Designing a minibinder against a DUF11 domain-containing protein

A strand phenylalanine, with valines and a serine nearby and acidic side chains beyond, marks the binding site on the DUF11 domain-containing protein of Candidatus Bathyarchaeota archaeon. All structures and binding outcomes here are computed predictions, untested by experiment.

Target sequence: MRPLVPYSDPNFSKQVEFVLCQSLGACHSGEFTADDLNAPLGVPKKAGKIGNIFLSCEQSGKDDSATLSFTCDVRINAVSCLTTPPAIAHVSGEVSQQKTTVVAGDTGITQAVVNRAADTFNPGDIITYDLVITRTSSPTTEIRTPCIVVELEPHSPSY

Starting minibinder, 88 residues: SEDEELRRLARQQVRVILRVAKMVIRGLEIVLQGGHTEETREYLERKRRLFEENFEEIREMMRRNGASEEELREFRELVEELRRLRGQ

Folding the sequences together gives this model.
Amino acid sequence: MRPLVPYSDPNFSKQVEFVLCQSLGACHSGEFTADDLNAPLGVPKKAGKIGNIFLSCEQSGKDDSATLSFTCDVRINAVSCLTTPPAIAHVSGEVSQQKTTVVAGDTGITQAVVNRAADTFNPGDIITYDLVITRTSSPTTEIRTPCIVVELEPHSPSY
Amino acid sequence: SEDEELRRLARQQVRVILRVAKMVIRGLEIVLQGGHTEETREYLERKRRLFEENFEEIREMMRRNGASEEELREFRELVEELRRLRGQ
């Protein structure tokens, strides 16, 4: 199973290839101030289903006077695979910080809930994302380096 | 060109590897404070172990995908942090 990058390298163990190449991701650099819509995430090479979906950032931003947040929808052939898109928001009074939806304990996060009725992909299916920000024109601190990570679970009986 | 597209995708994989390591570190910090499920803790521990046990192979994959010396140094530091968190 290979995610976004088309590498299959016989010099690496199957354990490393399995764990790391079974993730699709889009990692932005710098300040994130505008939506990234209908962006390509990957084309899976084997059938399977969506596993975990995580959203993260190096800086969550700061704006105590208005909403500052971002969310990500993930689609298989233009159809959302999420019941609940993951989101990260500034909470009034907090300092901008590194946040992730991998656990429920970060403040202002929403964990993804995958729609298990729409989570299956076949080889050649196109996986895309919408990364959407809600911000004023002048946050005190901008959101930096958001990243969406989509883990894939192959159908193990693909012999 | 196709070579430029492949290099872009390879560089993206390097950034994803670094981001996953950072997410696992942040997740483990949160787990130490309480507020986790057993499933979440087991997931994070599995990822920590895979990074630790496969450090050299992952570094080589990153290098082949065009990781800079700074990115390779950052990866080493992240895995050392994962190991330190285990020892708390």

Mutations are always in the binder. Each variant is built from the running best and compared with it.

Q: Binder I30, in helix 1, rests against target V103, G105 and D106. In helix 2, Y43 touches target F54 and V102 and hydrogen-bonds to E151, with which binder K47 forms a salt bridge. Do I30Y, Y43T and K47V together weaken predicted binding?

A: Yes, greatly, and the starting design stays. No reliable pose emerges. Threonine and valine probably cannot reach target E151, and tyrosine may crowd position 30, but these effects cannot be separated.

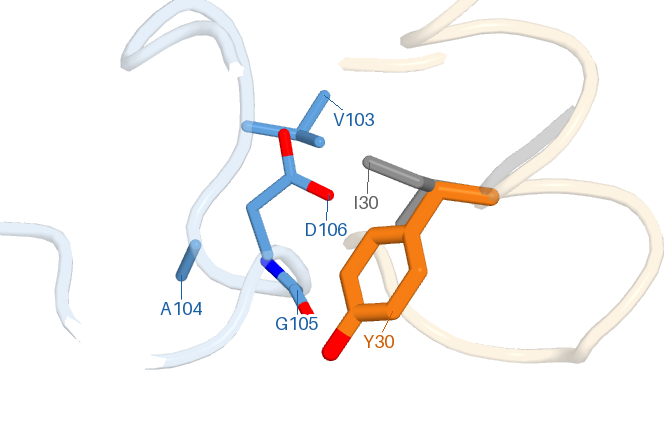
I30Y is overlaid on the earlier pose, with the old side chain gray, the new one orange, and target V103, A104, G105 and D106 blue. The close-ups each come from a single predicted structure, whose polar contacts are dashed; the discussion ignores those that don't recur across predictions.

Q: Binder R19, in helix 1, touches target C27 and C147, hydrogen-bonds to S56 and T145, and pairs with E58. Binder L50, in helix 2, touches target V19. Is R19Y with L50H predicted to be affinity-enhancing, affinity-reducing or neutral?

A: Strongly affinity-reducing, so both are dropped. The binder cannot be placed with confidence. A rigid ring may fit poorly where flexible arginine lay, or histidine may suit the target valine less than leucine does.

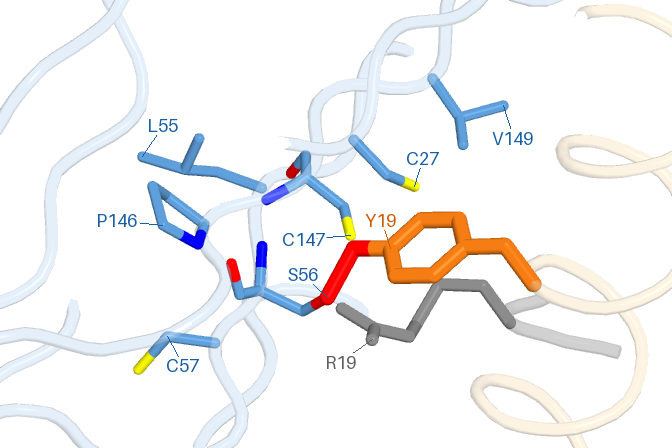
R19Y is shown with target C27, S56, C147 and V149.

Q: Binder Q12, in helix 1, lies against target A26, while R64, in helix 2, forms a salt bridge with target D9. Would Q12Y with R64S be worth keeping?

A: No, predicted binding declines. Y12 only grazes target G25, and S64 only grazes target L4. Either lost interaction could be responsible.

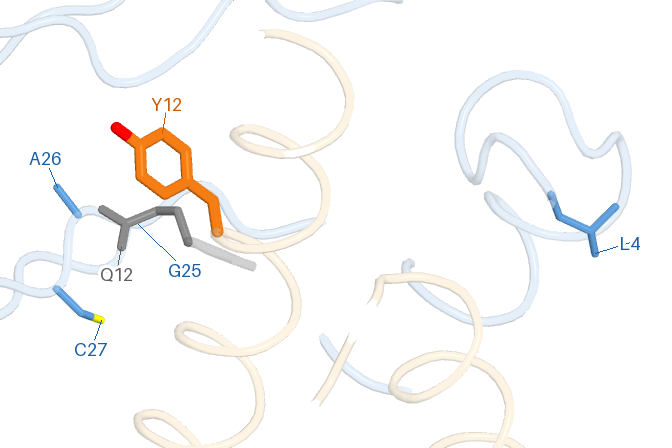
Q12Y is shown with target L4, G25, A26 and C27.

Q: Binder M23, in helix 1, sits against target F54, S56 and V149. Does the M23F variant lose or gain affinity relative to the running best?

A: It loses predicted affinity and is set aside. The ring keeps those neighbours and adds target T100 and V102, while binder R19 gains packing against target T145. The added contacts do not explain the loss, though the ring may be too bulky for comfortable seating.

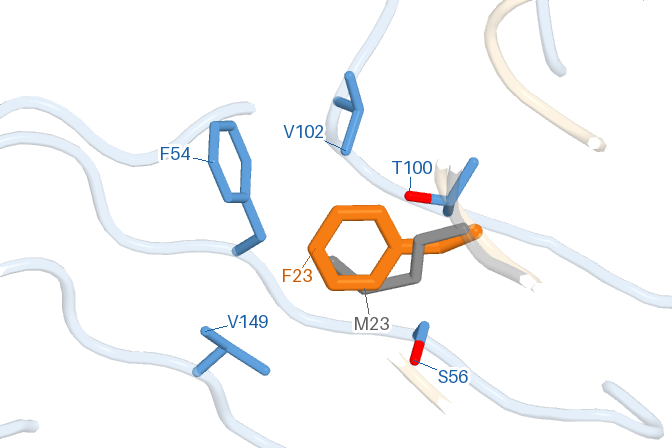
M23F is shown with target F54, S56, T100, V102 and V149.

Q: Binder I30 covers target V103, G105 and D106, and E60, in helix 2, touches target F12. Does I30T with E60S weaken binding?

A: Yes, in the prediction, and neither is kept. T30 retains only target V103, S60 has no lasting contact, and binder T40 loses its packing on V103. Poorer coverage of this target loop is a plausible cause, although E60S may contribute.

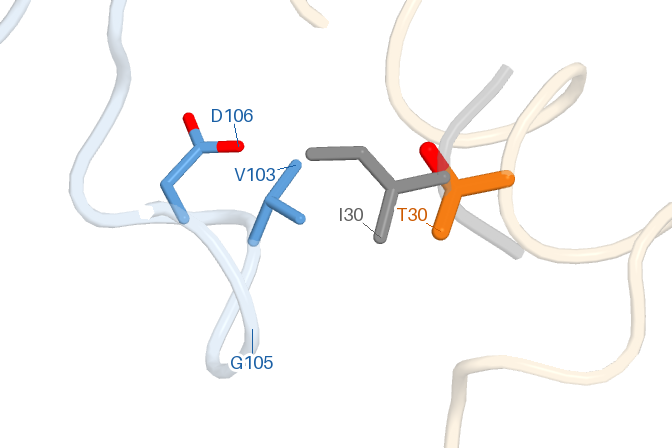
I30T is shown with target V103, G105 and D106.

Q: In the loop after binder helix 1, G35 brushes target G105 and H36 has no steady partner. How would you classify G35N with H36Y: affinity-enhancing, affinity-reducing or neutral?

A: Affinity-enhancing, as computed, and it becomes the running best. N35 only skims target V103 and G105, and Y36 still has no steady partner, so the contacts leave the gain unexplained. Replacing glycine might restrain the binder's loop.

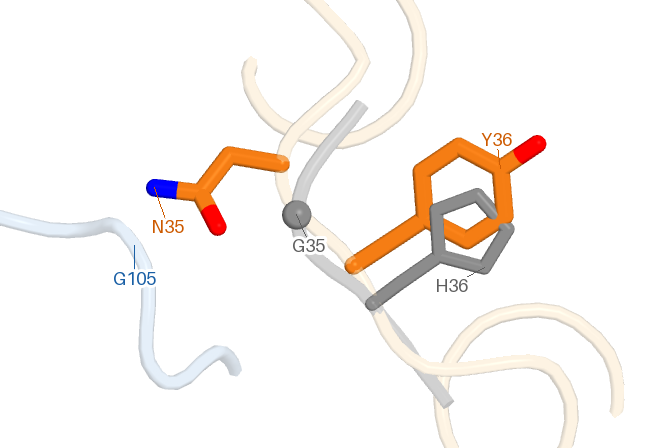
G35N and H36Y are shown with target G105.

Q: Binder R19 still engages target C27, C147, S56, T145 and E58. In helix 2, T40 touches target V103, and R64 now touches target L4. If R19M, T40E and R64S were adopted, would they be worth keeping?

A: Yes, predicted binding improves, and all three are carried forward. In a shifted pose, M19 lies against target G25, A26, C27, C147 and V149. E40 keeps target V103 and hydrogen-bonds to Q111 and the A104 backbone. S64 has no stable contact, and binder R15 and N65 release target C27 and L4, respectively. Methionine plausibly suits the largely nonpolar patch, and glutamate reaches farther than threonine, but neither can be credited alone.

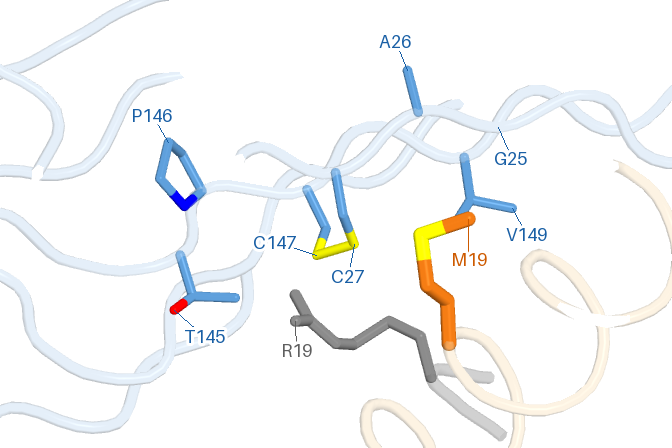
R19M is shown with target G25, A26, C27, C147 and V149.

Q: In binder helix 1, L6 has no steady contact, K22 pairs with target E58, and R26 pairs with target D106 while engaging Q98 and T100. Could you tell me whether combining L6E, K22W and R26W loses or gains affinity?

A: It loses a great deal of predicted affinity and is discarded. No dependable pose is found. Bulky, neutral tryptophans cannot form the salt bridges, which seems a likelier cause than L6E.

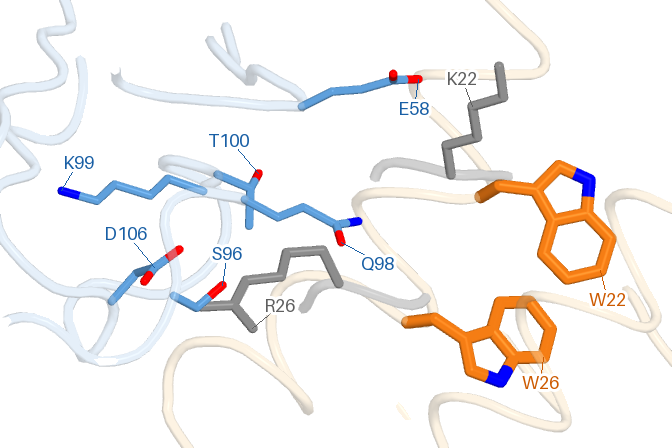
R26W and K22W are overlaid on the earlier pose beside target E58, Q98, T100 and D106.

Q: Binder Q13, in helix 1, lightly contacts target L20, C21 and S23. Does Q13R weaken binding?

A: No, predicted binding looks unaffected, and Q13 stays. R13 just brushes target L20. Binder I17 and M61 gain packing on that leucine, and binder E57 on target V16, without evident benefit. This lightly engaged position seems to accept either long polar side chain.

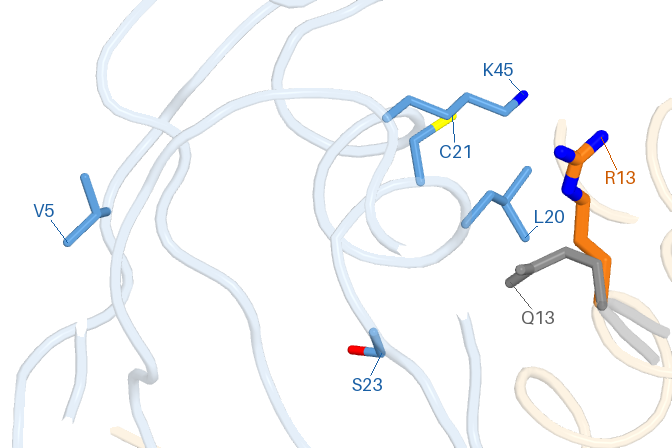
Q13R is shown with target L20, C21 and S23.

Q: Binder Q12 now hydrogen-bonds to the backbone of target L41, and S64 has no regular partner. Is Q12Y with S64V expected to be affinity-enhancing, affinity-reducing or neutral?

A: Affinity-reducing, so the running best stands. Y12 rests on target A26 and hydrogen-bonds to the C27 backbone, while V64 remains unengaged. Both variants containing Q12Y fare worse, suggesting that glutamine fits better, though each also changes position 64.

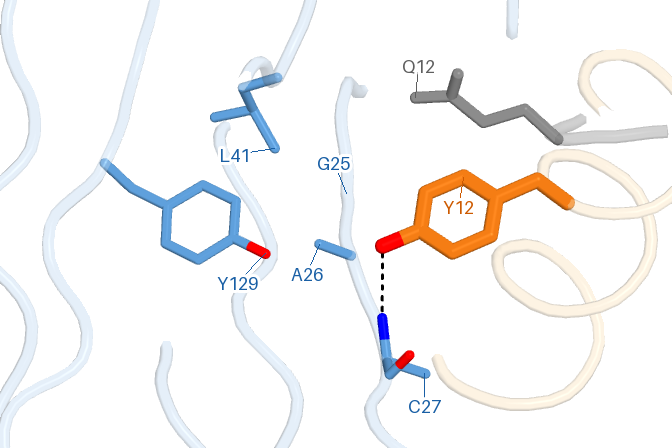
Q12Y is shown with target A26, C27 and L41.

Q: Binder F51, in helix 2, leans on target L20. Would F51L be worth adopting?

A: Not especially; modelled binding barely changes, and F51 stays. L51 also meets target L20, and binder E57 gains packing and a hydrogen bond with target S13. Either hydrophobic side chain appears adequate.

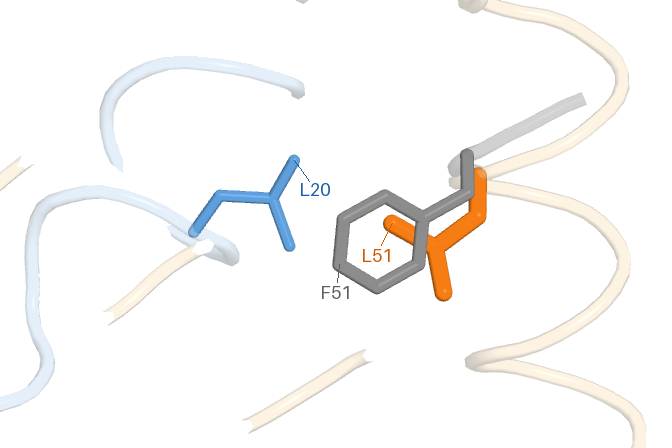
F51L is shown with target L20.

Q: Binder A10, in helix 1, has no steady contact, Q12 bonds to the target L41 backbone, and E40 engages target V103, A104 and Q111. Does the variant with A10M, Q12N and E40A lose or gain affinity?

A: It is predicted to lose heavily and is dropped. M10 finds no lasting partner, N12 grazes target G25, and A40 scarcely reaches target V102 and V103. The pose moves, separating binder I30 from target D106 and binder N35 from target G105. Hydrogen bonds lost by shortening positions 12 and 40 probably matter, in unknown shares.

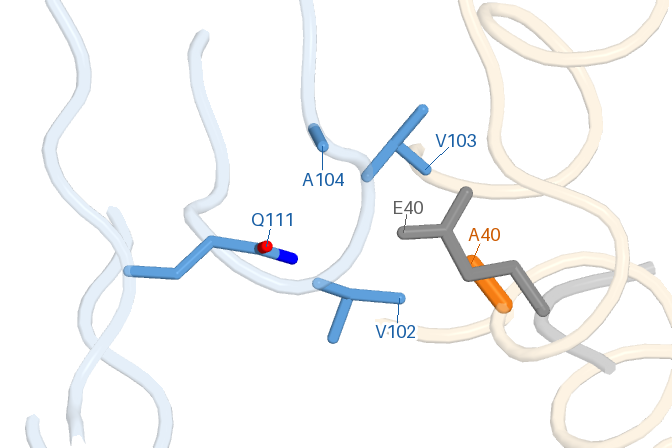
E40A is shown with target V102, V103, A104 and Q111.

Q: Binder R26 contacts target Q98 and T100 and forms a salt bridge with D106. Binder K47 touches target V19 and pairs with E151. Does R26L with K47Y weaken predicted binding?

A: Yes, it does, and neither is adopted. L26 lies along target Q98, K99 and T100, and Y47 hydrogen-bonds to target E151. As the pose shifts, binder N35 and E57 gain hydrogen bonds to target G105 and S13, respectively, but binder K22 loses its salt bridge to target E58. The neutral contacts apparently fail to replace the charge pairs.

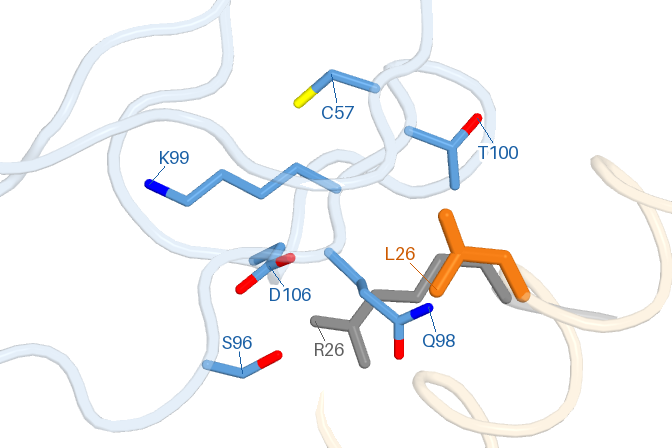
R26L is shown with target Q98, K99, T100 and D106.

Q: Binder L9, in helix 1, makes no persistent target contact. Would you classify L9M as affinity-enhancing, affinity-reducing or neutral?

A: Neutral in the prediction, so L9 stays. M9 is equally unengaged, which probably explains why this conservative swap matters little.

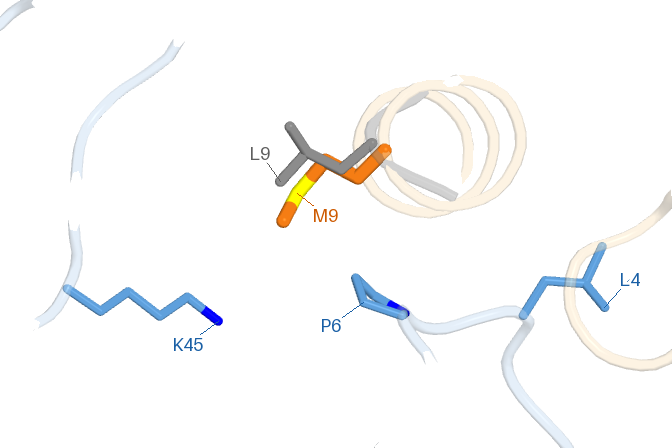
L9M is shown with target L4, P6 and K45.

Q: Binder M23 now touches target F54, S56, V102 and V149. If M23S were adopted, would it be worth keeping?

A: Yes, predicted binding improves, making this the running best. S23 hydrogen-bonds to target S56, and the pose shifts. Binder Q12 settles against target A26 and C27, bonding to the latter's backbone. Binder M19 loses target G25, V20 loses target V149, and R26 loses its hydrogen bond to target Q98. Together with M23F, this suggests that a small polar side chain seats the helix better than a bulky one.

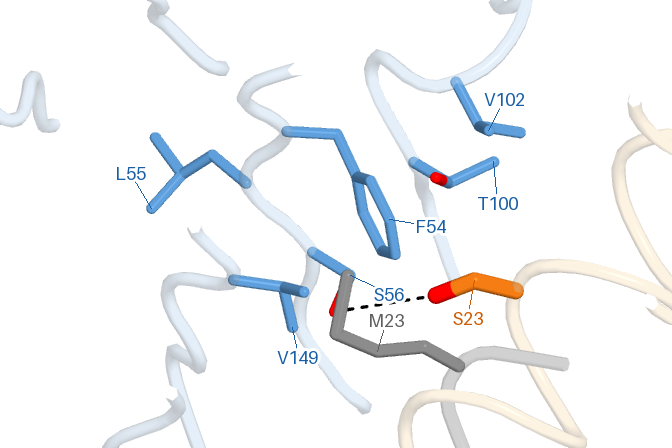
M23S is shown with target F54, S56, V102 and V149.

The overall best design carries R19M, M23S, G35N, H36Y, T40E and R64S. It is predicted to bind far better than the start, with a confidently modelled interface.

Final sequence: SEDEELRRLARQQVRVILMVAKSVIRGLEIVLQGNYTEEEREYLERKRRLFEENFEEIREMMRSNGASEEELREFRELVEELRRLRGQ

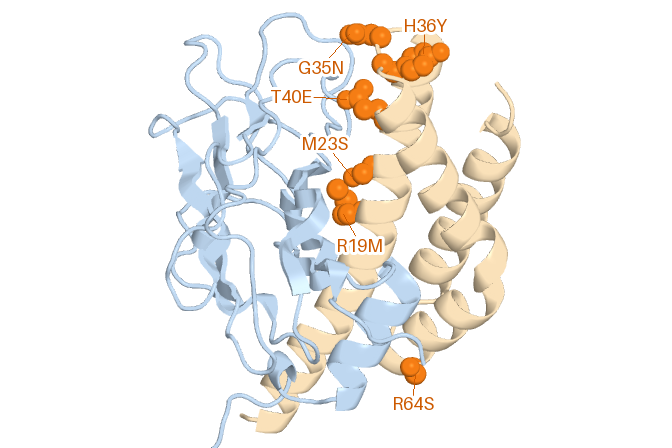
The final complex is shown with the target pale blue, the binder pale orange, and side chains that differ from the start as orange spheres.

For this target, the predictions favor flexible, nonpolar methionine at binder position 19 against target C27 and C147, and small, polar serine at 23 beside target S56. They favor positive side chains at 22, 26 and 47, facing target E58, D106 and E151, with binder Y43 also bonding to E151. Hydrophobic I30 and hydrogen-bonding E40 suit the target loop around V103, while binder Q12 reaches the target backbone. Binder N35 and Y36 help as a pair for unclear reasons, and positions 9, 13 and 51 tolerate the swaps tried.

The predictions disfavor phenylalanine at 23. On the less certain evidence of combined mutations, they also disfavor aromatic rings at 12 and 19, shorter side chains at 30, 40 and 43, and removing the positive charges at 22, 26 and 47.